# Changing a minibinder against YbaO

The starting design is a 73-residue minibinder that lays its second strand alongside a strand of its target, the AnsC family transcriptional regulator YbaO from Pseudomonadota. All structures and binding effects here are computed estimates, and none has been checked by experiment.

Target sequence: MDLDDHDRKILRLLQANAAQTVQEIADRVGLSATPVNRRIKRMEEAGLIRARVALIDQEGLGLRATLFIFVKTSRHDADWLERFSEGVARLPEVIEFYRMSGEVDYLIKVALPEIADYDAFYKKLIAIAPLSDVSASFAMEAIKNTTELPV

Starting binder: GKEDKYKIFVEMEIDEETGNLSVLIRIVPSEEEISEKKLEKFRKLLRKIDEYLYKRDPKAAEEMLKAYEEFLQ

A model of the two together, with the target as the first chain:
């Protein structure tokens, strides 16, 4: 999908402030509302704009702990991979989940009310599939946490 | 049960100048079940870490380090 300068400016405005009206976006990019609507619809239909969502303050929700969990496993068979991937992805505490290159096989980011809740979360994790080595560390500070992409 | 057959290792340090806390929690499979006493010490340690991060004062750091020493025993 080829993006022109207007498309890129619309995307930058949308991901920075979703409360803008189509007319406000149009004024800022130098177009009328009709072509702005058409461009947004085209980008949504192409899947480039995945969703429009509310972003919630994690601390304001009482989720004061962010943990990064590093998983090493000797199990690499397809059945184990499917069980682990599906099971972990369904846990509501899990907000990011990656299969990694390198020494660590998986990275799991979780949001919890407190670090002390990790004990209960770990028990959920091992109930899904056998694990070899699970390490966890927690964020001392979220210096930058953004959904914005460099458009 | 089988879900209790693991060991917990905690590596913890405080940077004396900044108050920054470095914690790495490792859990690995074991032939022996982890005792309830060890789990209680682990939970206490986690609670003291939460308290230190909230208060960021020397008394909270001292209590956290004491809980860490108890956990290592």
């Amino acid at each position: 999908m080829d993006l022109d300068d207007h498309d890129r400016k619309i995307l930058r405005l949308l991901q920075a402030n979703a409360a803008q009206t189509v007319q406000e976006i149009a004024d800022r990019v130098g177009l009328s509302a009709t072509p702005v609507n058409r461009r947004i619809k085209r980008m949504e239909e192409a899947g480039l704009i995945r969703a429009r969502v509310a972003l919630i303050d994690q601390e304001g929700l009482g989720l004061r702990a962010t943990l990064f969990i590093f998983v090493k496993t000797s199990r690499h068979d397809a059945d184990w991979l499917e069980r682990f991937s599906e099971g972990v992805a369904r846990l509501p505490e899990v907000i990011e989940f990656y299969r990694m290159s390198g020494e660590v096989d998986y990275l799991i980011k979780v949001a919890l009310p407190e670090i002390a809740d990790y004990d209960a979360f770990y028990k959920k994790l091992i109930a899904i599939a056998p694990l070899s080595d699970v390490s966890a560390s927690f964020a001392m500070e979220a210096i930058k946490n953004t959904t914005e992409l460099p458009v | 049960g089988k879900e209790d057959k693991y060991k917990i290792f905690v590596e913890m340090e405080i940077d004396e100048e900044t108050g920054n806390l470095s914690v790495l929690i490792r859990i690995v499979p074991s032939e022996e079940e982890i005792s309830e006493k060890k789990l209680e010490k682990f939970r206490k340690l986690l609670r003291k870490i939460d308290e230190y991060l909230y208060k960021r004062d020397p008394k909270a750091a001292e209590e956290m380090l004491k809980a860490y020493e108890e956990f290592l025993q």

Binder I25 and I27 form backbone hydrogen bonds with target A136 and V134, while binder R26 makes a salt bridge to target D133. The binder's first helix rests against target I115, A116 and D119, and binder L21, V23, I49 and L53 gather around target F138.

Each mutant is made from and compared with the incumbent, the best design so far.

## V23A/K55L

Binder V23, in the second strand, rests against target F138 and has a backbone hydrogen bond to target S137. Binder K55, in the first helix, has no lasting target contact. What happens with alanine and leucine in their places?

Result: The modelled interface improves, and this mutant becomes the incumbent. A23 keeps both interactions, L55 stays off the target, and binder Y6 gains a hydrogen bond to target Y122. A smaller side chain may fit more easily beside F138, but neither change is tested alone.

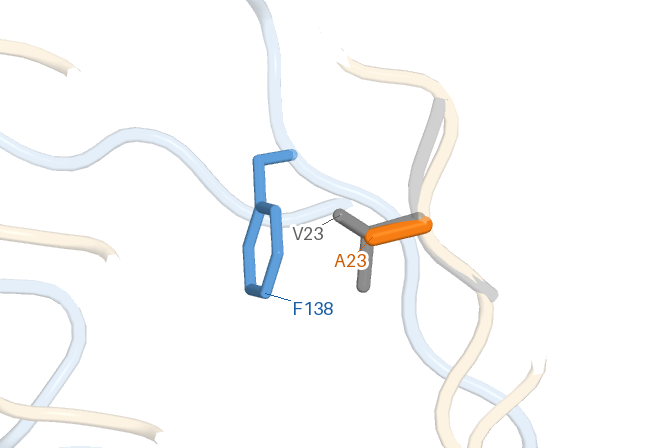
V23A beside target F138, with the old side chain gray, the new one orange and the target blue. Each close-up shows one of several predicted models, with close polar atoms joined by dashes; only those that persist from model to model count as bonds in the text.

## L21H

Binder L21, in the second strand, lies against target M140. How does histidine fare here?

Result: The change is predicted to be severely damaging and is dropped. The binder has no reliable modelled placement, so its new contacts cannot be read. A polar ring is probably a poor substitute for leucine next to the hydrophobic methionine.

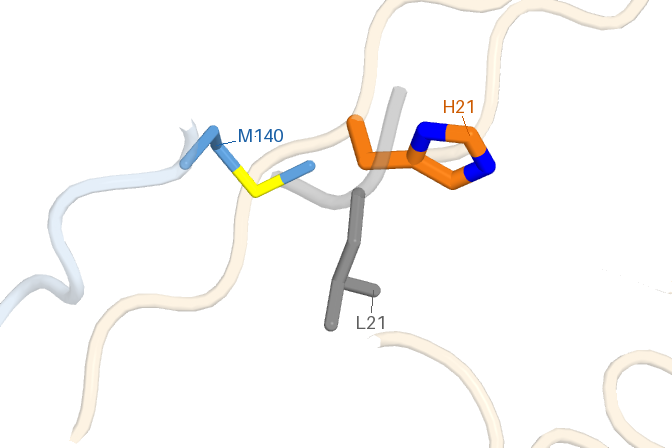
L21H with target M140.

## V28K/P29E

At the far end of the second strand, binder V28 grazes target S132 and D133, and binder P29 sits against S132. What do two charged side chains do here?

Result: The modelled interaction gets weaker, so the incumbent stays. K28 makes the same glancing contacts, E29 only brushes target L131 and S132, and binder Y6 loses its hydrogen bond to target Y122. Looser packing at the strand's end may contribute, with no salt bridge from K28 to D133 to compensate.

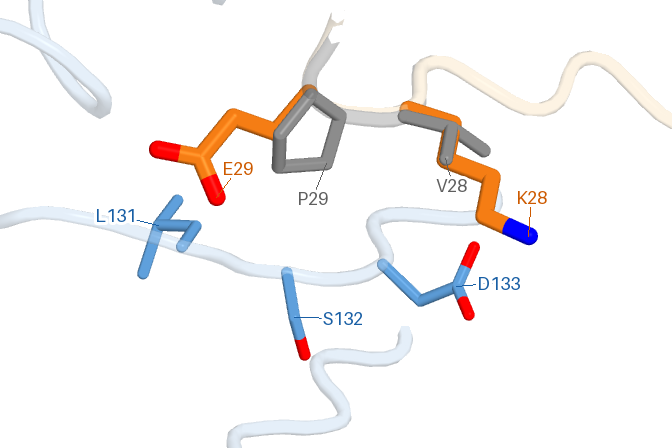
V28K/P29E with target L131, S132 and D133.

## I14L

Binder I14 lies in the first strand and makes no consistent contact with the target. Does its isomer, leucine, make a difference?

Result: The change is predicted to be advantageous and is carried forward. L14 also stays off the target, so the contacts do not explain the gain. Its different branching might suit the binder's own fold.

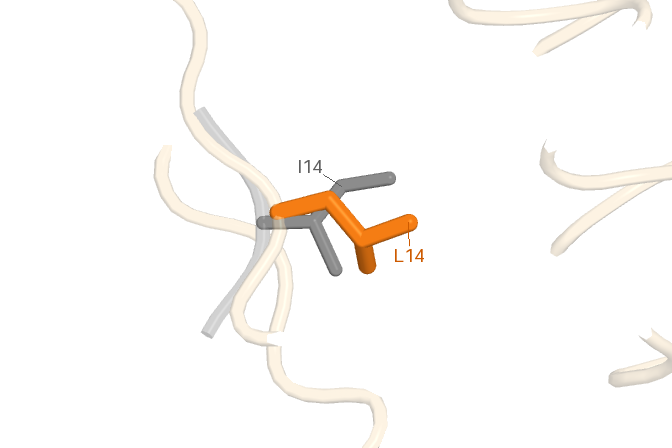
I14L, with no target residue near enough to draw.

## I27M/P29A

In the second strand, binder I27 leans on target Y122 and pairs its backbone with target V134. Binder P29 touches target S132. What follows from methionine and alanine at these positions?

Result: The modelled interaction gets stronger, giving a new incumbent. M27 keeps the old contacts and also reaches target Y118, while A29 adds a backbone hydrogen bond with S132. Flexible methionine may fit the two tyrosines better, and alanine has the backbone NH that proline lacks, which could extend the strand pairing. Either change or both may be responsible.

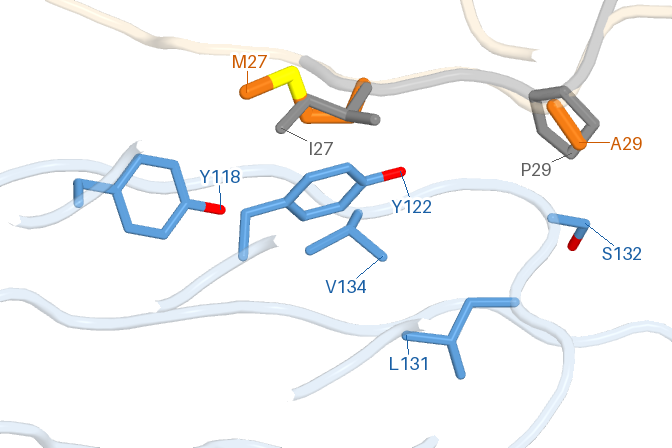
I27M/P29A with target Y118, Y122, L131, S132 and V134.

## A23T/R56V

Binder A23 meets target F138 and hydrogen-bonds through its backbone to target S137. Binder R56, in a loop, skims target M140. How do threonine and valine compare?

Result: The modelled interface deteriorates sharply, and both changes are discarded. T23 retains alanine's contacts, V56 loses touch with the target, and binder R43 no longer packs against target D119. Threonine may be too bulky or polar beside F138, though its effect cannot be separated from that of R56V.

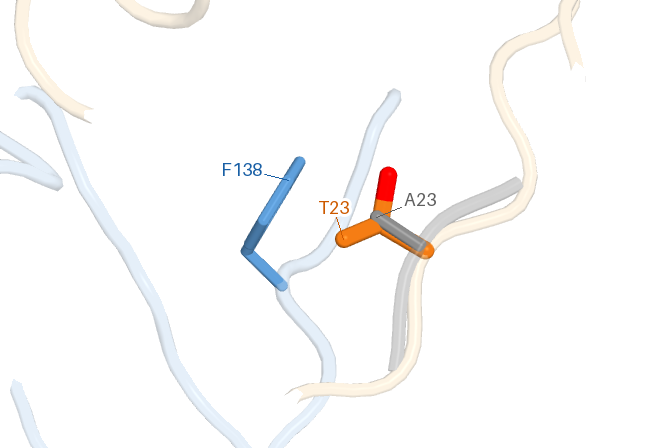
A23T with target F138.

## K2P/E13D

Neither binder K2, in the opening loop, nor binder E13, in the first strand, holds a contact with the target. What comes of a rigid proline and a shorter acid?

Result: The pair is predicted to be tolerated, with no clear gain, and the incumbent stands. Both new residues remain off the target. Binder E3 and Y6 gain hydrogen bonds to target K123, a reminder that extra contacts need not improve a design.

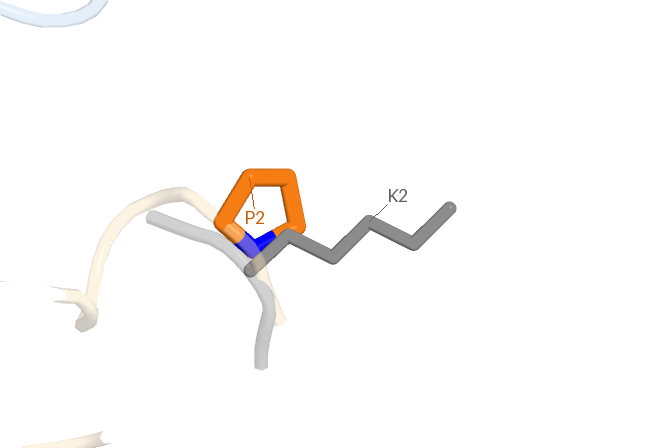
K2P, with no target residue close enough to show.

## E17K/E62D

Binder E17, in a loop, and E62, in the second helix, both lack stable target contacts. Does it matter if the first reverses its charge and the second is shortened?

Result: The modelled interaction is essentially unchanged, and the mutant is set aside. Neither K17 nor D62 engages the target, which probably explains the indifference.

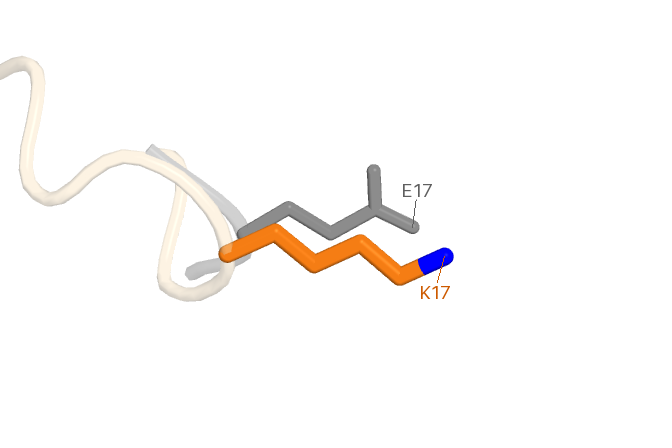
E17K, with no target residue in drawing range.

## P58E

Binder P58 sits in the second helix without a regular partner on the target. What is the effect of glutamate here?

Result: The modelled interface neither improves nor deteriorates appreciably, so proline stays. E58 finds no target partner either, suggesting that the added charge and backbone freedom matter little here.

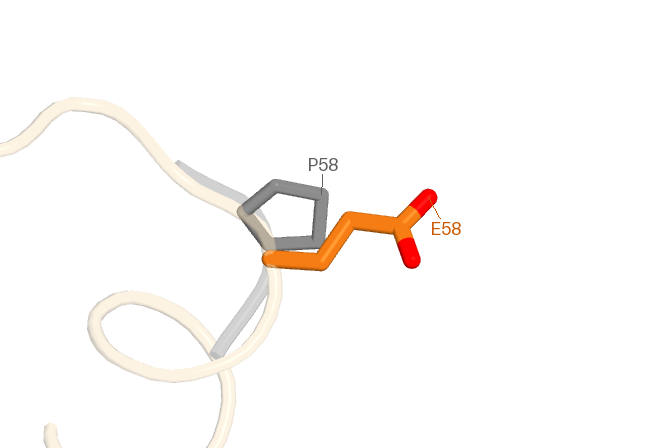
P58E, with no target residue near enough to appear.

## K41Q/Y54E

In the first helix, binder K41 has no persistent target contact, while binder Y54 lightly touches target R64. How do glutamine and glutamate perform?

Result: Together they are predicted to be tolerated but offer no advantage, and they are not kept. Neither holds a target contact. Although glutamate could in principle pair with R64, no such salt bridge appears.

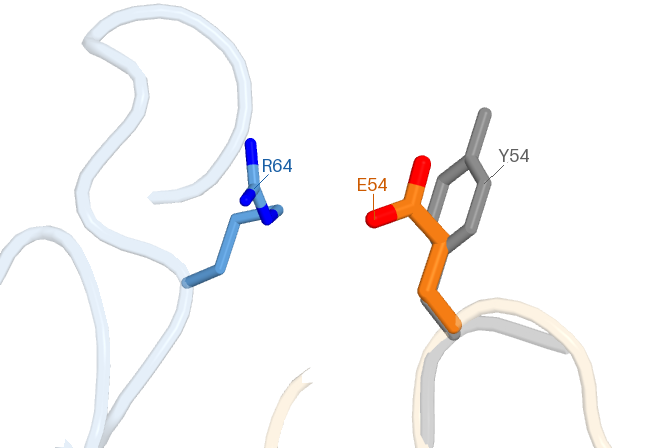
Y54E with target R64.

## M27R

Binder M27 nestles against target Y118 and Y122, its backbone paired with target V134. What happens when arginine brings a positive charge to this spot?

Result: The modelled interaction gets weaker, and methionine is retained. R27 forms a salt bridge with target D119 and keeps the Y122 and V134 contacts, but gives up Y118. Binder Y6 also loses its packing on target I126, which binder E3 now touches. The charge pair apparently does not repay the lost hydrophobic contact.

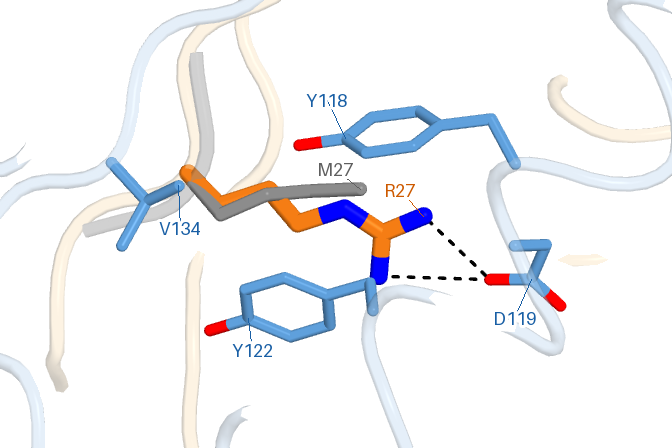
M27R with target Y118, D119, Y122 and V134.

## R26L/Y54E

Binder R26 forms the second strand's salt bridge to target D133, and binder Y54 grazes target R64. What do leucine and glutamate do in their places?

Result: The modelled interaction gets much weaker, and the incumbent is kept. The salt bridge disappears and the binder shifts: L26 now touches target Y118 and pairs with target A136, while binder L24 pairs with target F138. Because Y54E is tolerated alongside K41Q, R26L is the likelier cause. The salt bridge may help hold the strands in register.

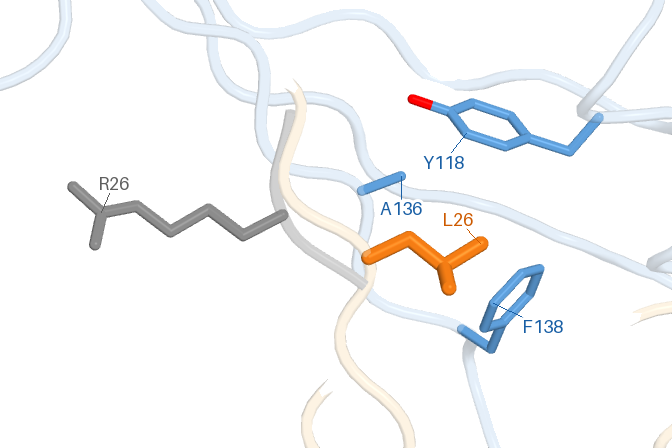
R26L with target Y118, A136 and F138, the old binder laid onto the new pose.

## M27K

Binder M27 spans target Y118 and Y122 and shares a backbone hydrogen bond with target V134. How does lysine, also unbranched but charged, compare?

Result: This change is predicted to be damaging and is left behind. Like arginine, K27 keeps Y122 and V134, bridges to target D119 and loses Y118. Binder Y6 again parts from target I126. The repeated pattern suggests that this site prefers nonpolar packing to a salt bridge.

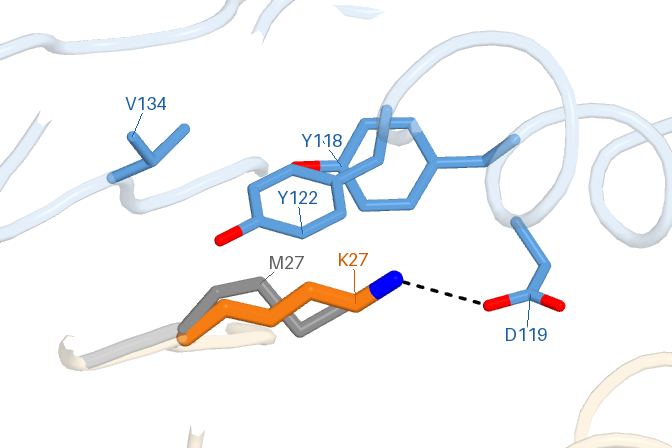
M27K with target Y118, D119, Y122 and V134.

## E3D

Binder E3, in the opening loop, just reaches target I126. Does shortening it to aspartate matter?

Result: The modelled interaction holds about steady, and the incumbent remains. D3 makes the same faint contact, which probably contributes little with either acid.

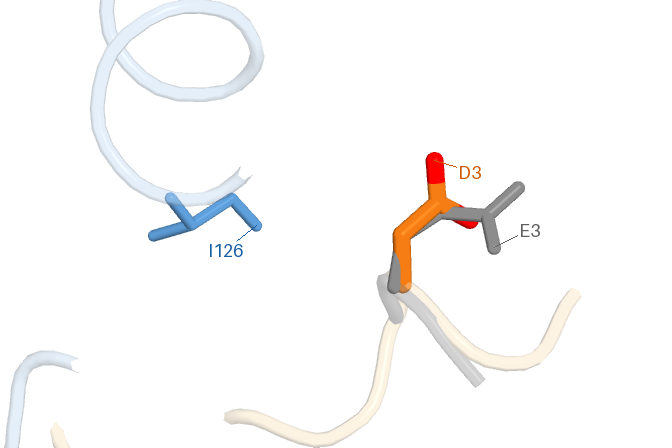
E3D with target I126.

## L21Y/D50P

Binder L21 contacts target F138 and M140. Binder D50, in the first helix, lies against target E114 and I115 and hydrogen-bonds to the backbone of target I115 and A116. What follows from tyrosine and proline here?

Result: The modelled interface deteriorates greatly, and neither change is adopted. Y21 has no lasting target contact, P50 keeps only the packing on I115, and binder A23 loses its hydrogen bond to target S137. Tyrosine may be too large for the site, while proline cannot make aspartate's hydrogen bonds and may distort the helix. Their separate costs are unknown.

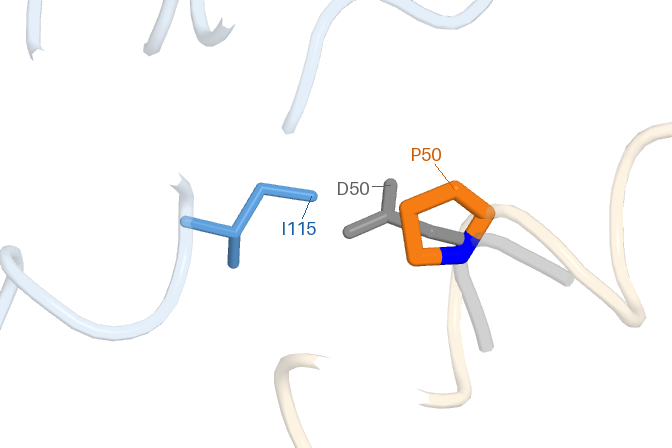
D50P with target I115, the old binder laid onto the new pose.

## D50S

Binder D50 hydrogen-bonds to the backbone of target I115 and A116, but sits near the like charge of target E114. How does neutral serine fare?

Result: The modelled interaction gets weaker, so aspartate stays. S50 preserves the hydrogen bonds but no longer packs against E114 or I115, although binder I49 and L53 pick up contact with I115. Aspartate's size and charge may suit the start of this target helix, where backbone NH groups are exposed, enough to outweigh the repulsion.

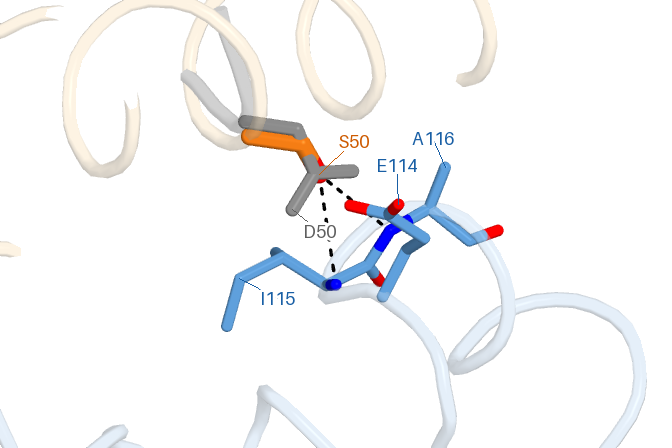
D50S with target E114, I115 and A116.

## The final design

The best design is I14L/V23A/I27M/P29A/K55L. Its modelled interaction is much stronger than that of the starting design, and its interface is predicted with confidence.

Final binder: GKEDKYKIFVEMELDEETGNLSALIRMVASEEEISEKKLEKFRKLLRKIDEYLYLRDPKAAEEMLKAYEEFLQ

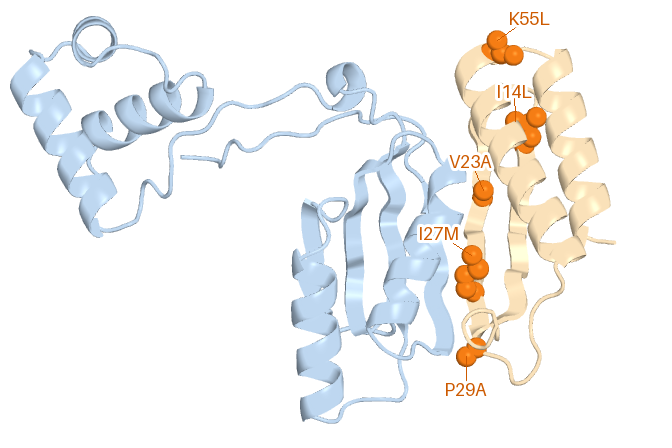
The final complex, with the target pale blue, the binder pale orange and side chains that differ from the start as orange spheres.

## What YbaO wants from a binder

The predictions favor a binder strand paired along target S132 to S137. On that strand, they favor arginine at 26 to meet target D133 and a flexible, nonpolar methionine at 27 to reach target Y118 and Y122. Alanine appears to suit binder positions 23 and 29, although each arrives with another change.

They also favor hydrophobic cover for target F138 and M140, supplied by binder L21, I49 and L53, and aspartate at binder position 50 facing the backbone of target I115 and A116. Binder Y6, I25, F42, R43 and L46 add contacts along that target helix, but no alternatives are tried there.

The predictions argue against histidine at binder position 21, a positive charge at 27 and serine at 50. Less directly, paired changes warn against tyrosine at 21, threonine at 23, leucine at 26, charges at 28 and 29, and proline at 50. Changes away from the interface are mostly neutral, though I14L shows that one can be predicted to help without touching the target.